# Tuning a nanobody against a lipoprotein

Target lipoprotein: MKAPAFGIAVLISLAALAGCQSSSKPGPGGLAFSSSKAALPTMERVALAANSCWFKSGDSSFKPYRLAPELNSYSGRPRILVVPGNNPGGRPLLVVHAEGNPAKVEAFGPLMGNSLGNRIATDVRRWADGQSDCNAKG

Starting nanobody: QVQLQESGGGLVQAGGSLRLSCAASGSLDSDTPVTWYRQAPGKQREWVATMTMEGELFYASSVEGRFTLSRDNAKNTVYLQMNSLKPEDTAVYYCNLMNGGRGYWGQGTQVTVSS

Computed backbone of the complex, before any changes:
């Protein structure tokens, strides 16, 4: 009889190796909901909380990215962008914007397709709803 | 409750065209945002295009100018017209809808572009 740890470890390790190829699961794909406030105050709150909780906090999930708020509302849709940190002039990886009163809030872009998107959706909903905490459970 | 069915995939030669459909069952608001994603073997799911609640269209740089989103509200169907197809467009294409605060994914439709 050969070493039992060898046989068991190999079989378990093979299953673990197969699982290691997946680094993320699908996200929500997008986000859309209504806030109780108008678009500008809603997005001001989201922008401040995102800056504090995603970036100034040193959160490792957001280290590759940078925040670009665009709250001037000449289009009537204040927004924030999350852009690549190594190419901040490039195409956004996340757009969160709102329009109207009460605000209709929407998020889309590449980050909404992976597991980080689940956290983004939870945080944006909470902040738009008037909460300010950095609940980093996502 | 909403269920989604993608269709219109298939095998096409490079330079060809396909039109994907995402049909929703049940009640769907005409301003429901829709996003297309795709996933090639061994790669992560890639964002392709979004139609916002206001009908504004955004595309990934890899498909801009070649792909066009549209919607037929009478049929509860969203379309992705794919022109000038390249082998790198080969993937399973998924639609995603947000309705009633919930996200819905379809089962996917395979697109294969041969050189």

The site centres on target strands bearing L31, A32, F33, K104, E106 and F108. Around them lie the target's glycine-rich G27–G30 loop and its arginines R77, R79, R91 and R125.

All structures and outcomes here come from computation, and none from experiment. Numbering runs sequentially along each chain, without an antibody scheme, and residues not marked "target" belong to the nanobody. Each variant is built on the current lead, initially the starting sequence, and compared with it.

## The target's strands and glycine-rich loop

Q: T35 grazes target G29, and T50 packs against target F108. Is the T35S/T50F variant predicted to bind less well than the current lead?

A: Yes, far less well. S35 hydrogen-bonds to the target G29 backbone and F50 still meets target F108, but D31 loses its salt bridge to target K104. The larger ring may nudge the nanobody out of place, though neither mutation is tested alone.

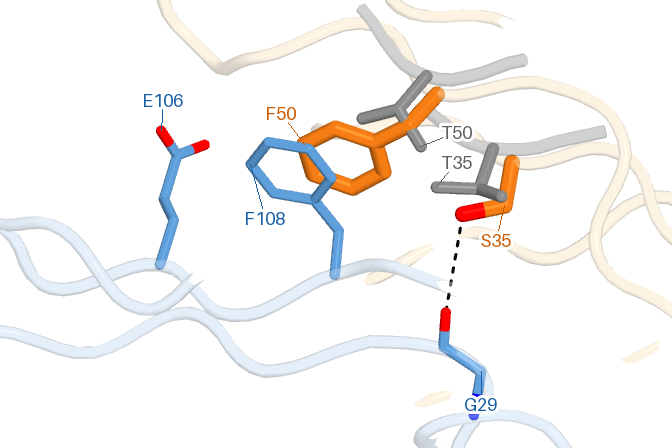
T50F and T35S near target G29, E106 and F108, with old side chains gray, new ones orange and target residues blue. Dashes in these pictures mark polar contacts in a single prediction; the description keeps to bonds found in a majority of the models.

Q: D31 pairs with target K104, T52 and M53 lie against the target's E106 strand, and M98 covers target G30 and L31. True or false: D31L/T52S/M53S/M98V is predicted to favor binding.

A: False; it is predicted to disfavor binding. L31 has no lasting contact, S52 only brushes target E106, and S53 trades packing for a hydrogen bond. V98 adds target A32, which probably cannot offset the lost salt bridge and packing.

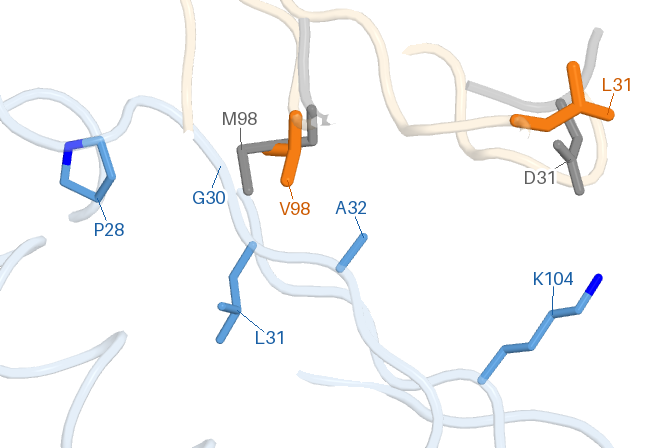
M98V and D31L with target G30, L31, A32 and K104.

Q: G103, in CDR3, sits lightly against target P28. Where does G103Y stand relative to the current lead in predicted binding?

A: Far behind, with no reliable docked arrangement. This pose may lack room for a ring, or the loop may need glycine's flexibility.

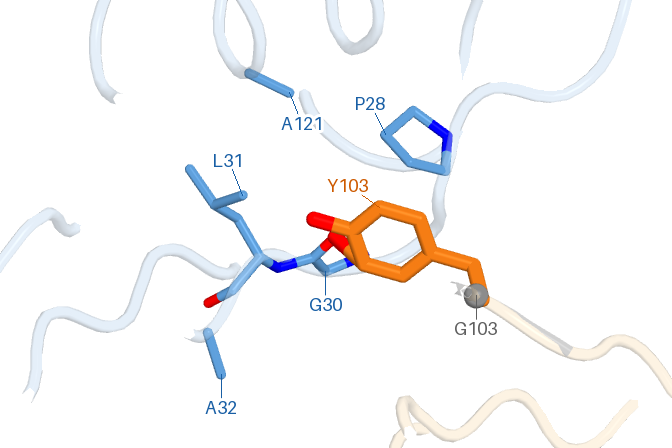
G103Y near target P28, G30 and L31.

## CDR2 and the target's charged residues

Q: Y59 makes only glancing contact with target R91. Does Y59D make a better or a worse predicted binder?

A: A better one, and it becomes the current lead. D59 forms a salt bridge and a backbone hydrogen bond with target R91, and E64 now packs there too. Offering the arginine an opposite charge is the likely benefit.

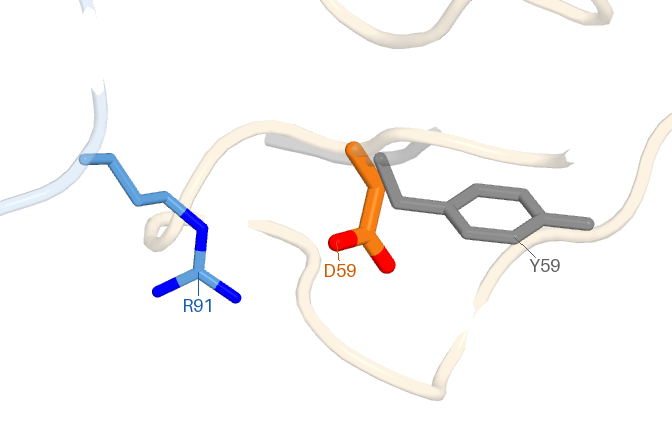
Y59D beside target R91.

Q: E54 pairs with target R77, F58 rests on target F108, G101's backbone bonds to target R125, and G103 skims target P28. Is E54D/F58I/G101H/G103R predicted to bind less well than the current lead?

A: No, about as well, and the lead stays. However, the nanobody docks differently, with I58 on target A47, L48 and N51, and D54 without a steady partner. The tie therefore says little about how these side chains suit the original site.

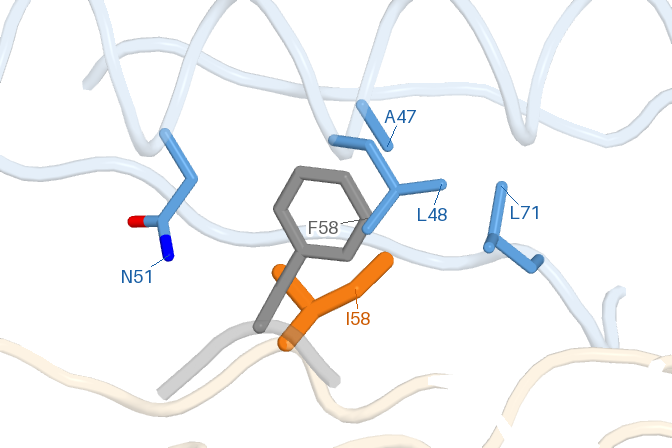
F58I near target A47, L48 and N51, with the old binder overlaid on the new pose.

Q: T50 touches target F108, E54 pairs with target R77, and N96 and G101 hydrogen-bond to target P28 and R125 respectively. True or false: T50S/E54Q/N96M/G101S is expected to favor binding.

A: False; it is expected to disfavor binding strongly, and no dependable pose emerges. Methionine cannot replace N96's side-chain hydrogen bond, which is one possible cause among the four mutations.

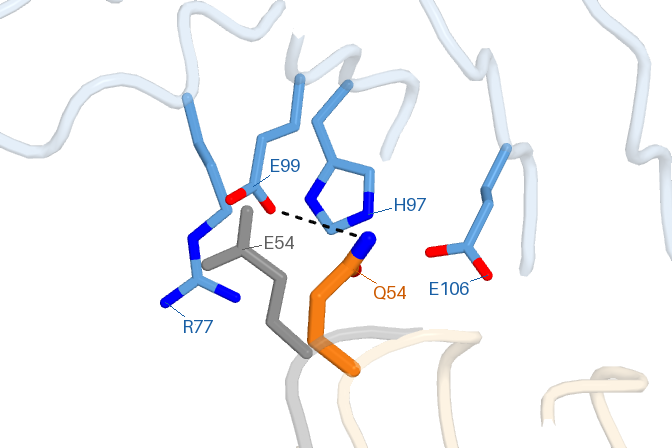
E54Q among target R77, H97, E99 and E106.

Q: T52 packs against target E106 and F108, while M53 lies on target K104 and E106. Where does T52H/M53Y stand against the current lead in modelled binding?

A: Far behind. The complex has no trustworthy pose, perhaps because two rings crowd a stretch of CDR2 that fits closely against the target strand.

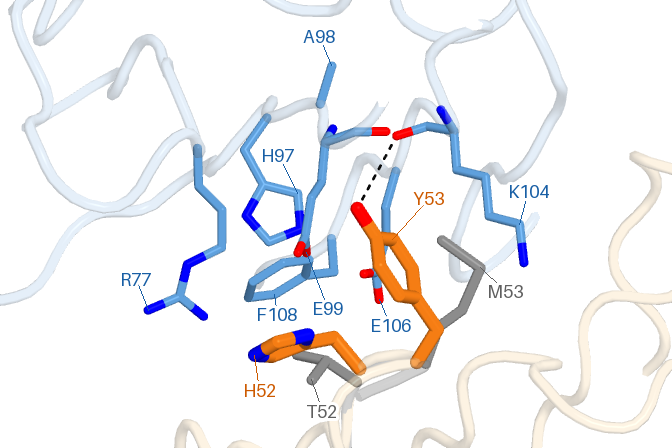
M53Y and T52H near target K104, E106 and F108.

Q: D59 holds target R91 through both its charge and its backbone. Does D59K give a better or a worse predicted binder?

A: A worse one. The backbone hydrogen bond survives, but the salt bridge goes and a positive side chain now sits near the arginine. Together with Y59D, this points to negative charge as the useful feature.

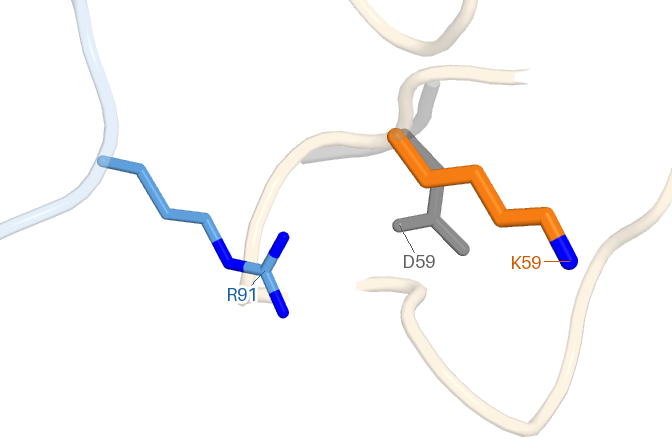
D59K beside target R91.

Q: E54 pairs with target R77 but also lies close to the like-charged target E99, and F58 packs on target F108. Is E54S/F58Y predicted to bind less well than the current lead?

A: No, it is predicted to bind better, and both mutations carry forward. S54 hydrogen-bonds to target R77, while Y58 keeps a ring on target F108. A neutral serine plausibly relieves repulsion from target E99, although the tyrosine may also contribute.

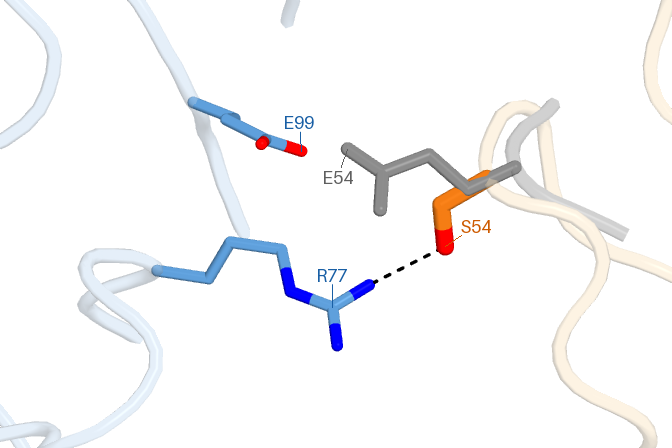
E54S with target R77 and E99.

## CDR1, CDR3 and the strand face

Q: P33 lies on target A32 and E106, E56 and D59 pair with target R77 and R91, and N96 bonds to the target P28 backbone. True or false: P33D/E56K/D59K/N96H is predicted to favor binding.

A: False; predicted binding falls sharply, and the pose becomes uncertain. The lysines would face arginines and D33 would approach target E106, so charge repulsion is a reasonable suspect.

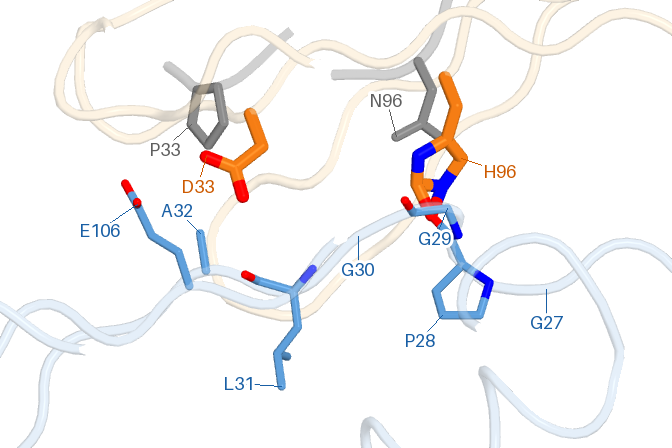
N96H and P33D near target P28, G29, A32 and E106.

Q: T32 and G100 have no steady partners, P33 touches target A32 and E106, and M98 covers target G30 through A32. Where does T32V/P33V/M98A/G100L stand against the current lead in predicted binding?

A: Ahead, and all four mutations join the lead. L100 packs on target A32 and F33, A98 retains target G30 and L31, V33 stays on target E106, and V32 remains unengaged. Elsewhere, D31 packs against target K104 and Y58 hydrogen-bonds to target R79. Leucine's new nonpolar contact may help, but the credit belongs to the set.

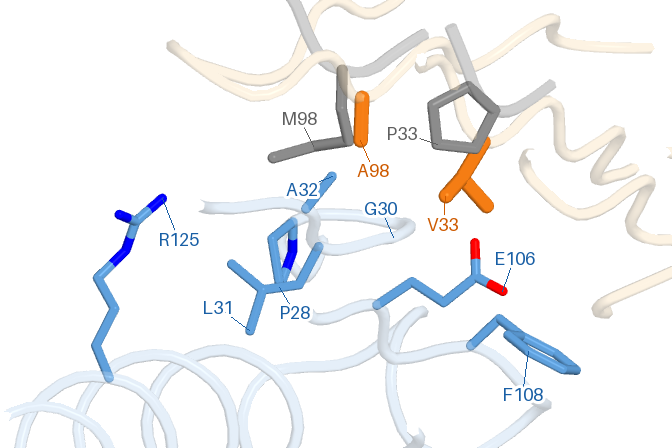
M98A and P33V near target G30, L31, A32 and E106.

Q: V33 packs against target E106, and G101 now only grazes target R125. Does V33N/G101D make a better or a worse predicted binder?

A: Neither; it stays comparable, and the lead is kept. N33 hydrogen-bonds to target E106 and the target L31 backbone, D101 forms no salt bridge, and Y58 loses target R79. The new bonds may merely repay the cost of shedding water and the lost contacts.

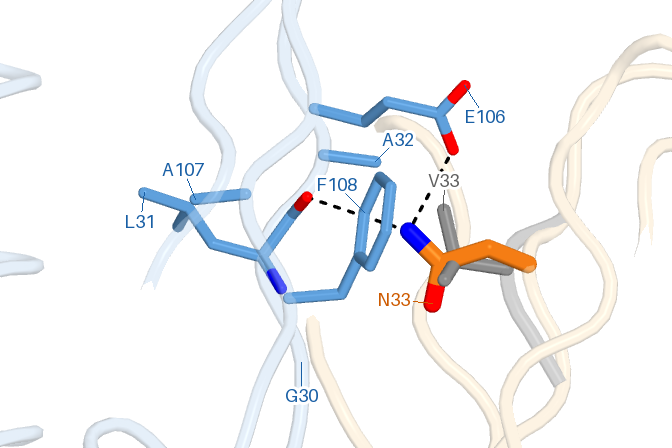
V33N near target L31, A32 and E106.

## Contacts across CDR2 and CDR3

Q: T52 and Y58 pack on target F108, S54 and Y58 bond to target R77 and R79 respectively, and L100 covers target A32 and F33. Is T52V/S54F/Y58M/L100E predicted to bind less well than the current lead?

A: Yes, far less well. The nanobody shifts, placing V52 and M58 around target L48, while F54 and E100 find little to touch. Removing several polar and nonpolar anchors together probably undermines the original pose.

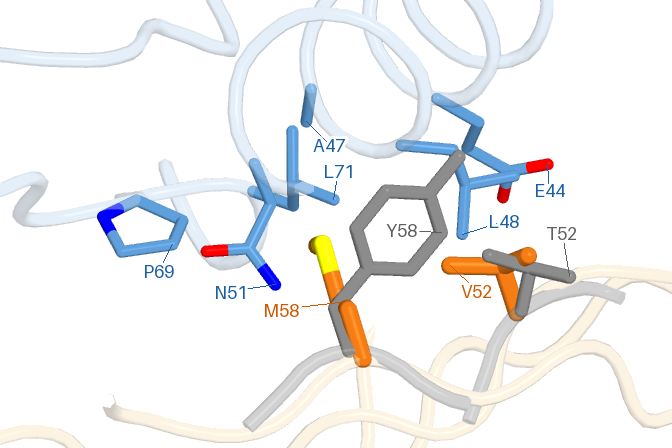
Y58M and T52V near target E44, A47, L48 and N51, with the old binder overlaid on the new pose.

Q: M53 packs on target A32, K104 and E106, with a backbone bond to the last, and A98 touches target G30 and L31. True or false: M53S/A98I is expected to favor binding.

A: False; it is expected to disfavor binding. S53 hydrogen-bonds to target K104 and E106, and I98 reaches target A32, but T52 loses target E106 and Y58 loses target R79. Both variants containing M53S fall behind, suggesting that methionine's packing matters, though both also put a branched residue at 98.

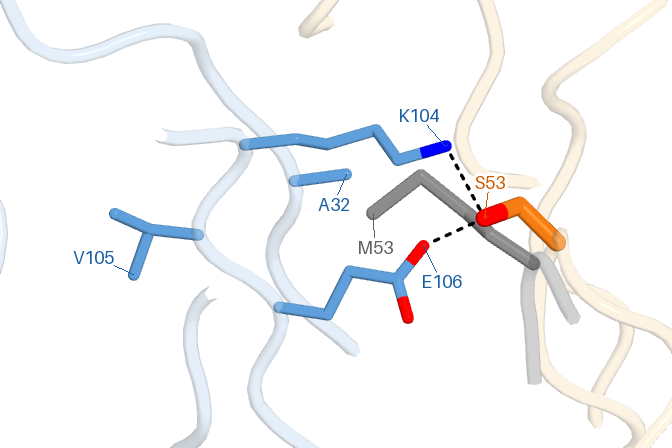
M53S near target A32, K104 and E106.

Q: D59 pairs with target R91, while N96 bonds to the target P28 backbone and packs on target G29. Where does D59Y/N96V stand against the current lead in predicted binding?

A: Far behind. Y59 scarcely reaches target R91, and V96 keeps the packing without the hydrogen bond. New bonds from T35 and Y37 to the target backbone apparently cannot compensate. Undoing Y59D likely explains part of the drop, and losing the asparagine may add to it.

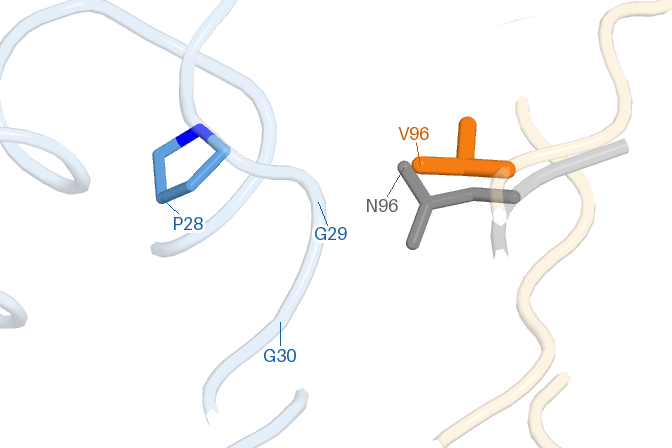
N96V beside target P28, G29 and G30.

## The assembled interface

The best design carries T32V, P33V, E54S, F58Y, Y59D, M98A and G100L. It is predicted to bind far better than the start, with a confidently modelled interface.

Its sequence: QVQLQESGGGLVQAGGSLRLSCAASGSLDSDVVVTWYRQAPGKQREWVATMTMSGELYDASSVEGRFTLSRDNAKNTVYLQMNSLKPEDTAVYYCNLANLGRGYWGQGTQVTVSS

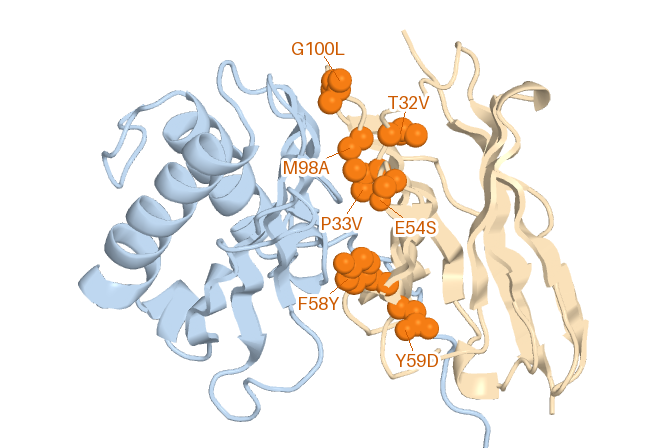
The whole complex, with the target pale blue, the nanobody pale orange and side chains that differ from the start as orange spheres.

## What this target wants

The predictions favor acidic side chains facing the target's positive residues: D59 at target R91, D31 at target K104 and E56 at target R77. Only position 59 is supported by single mutations. At 54, near target E99, they lean toward a small neutral hydrogen-bonding residue.

On the strands, they favor compact threonines at 50 and 52, methionine at 53, and tyrosine at 58 between target F108 and R79. A small residue at 98 with leucine at 100 suits target G30 through F33, while position 33 appears to accept valine or asparagine. Framework W47 covers target G109 and P110, and Y37, N96 and W105 hydrogen-bond to the backbone of the target's glycine-rich loop.

The predictions argue against lysine at 59 and tyrosine at 103. With less certainty, since these mutations come in groups, they also disfavor rings at 50, 52 and 53, serine at 53, and replacing N96.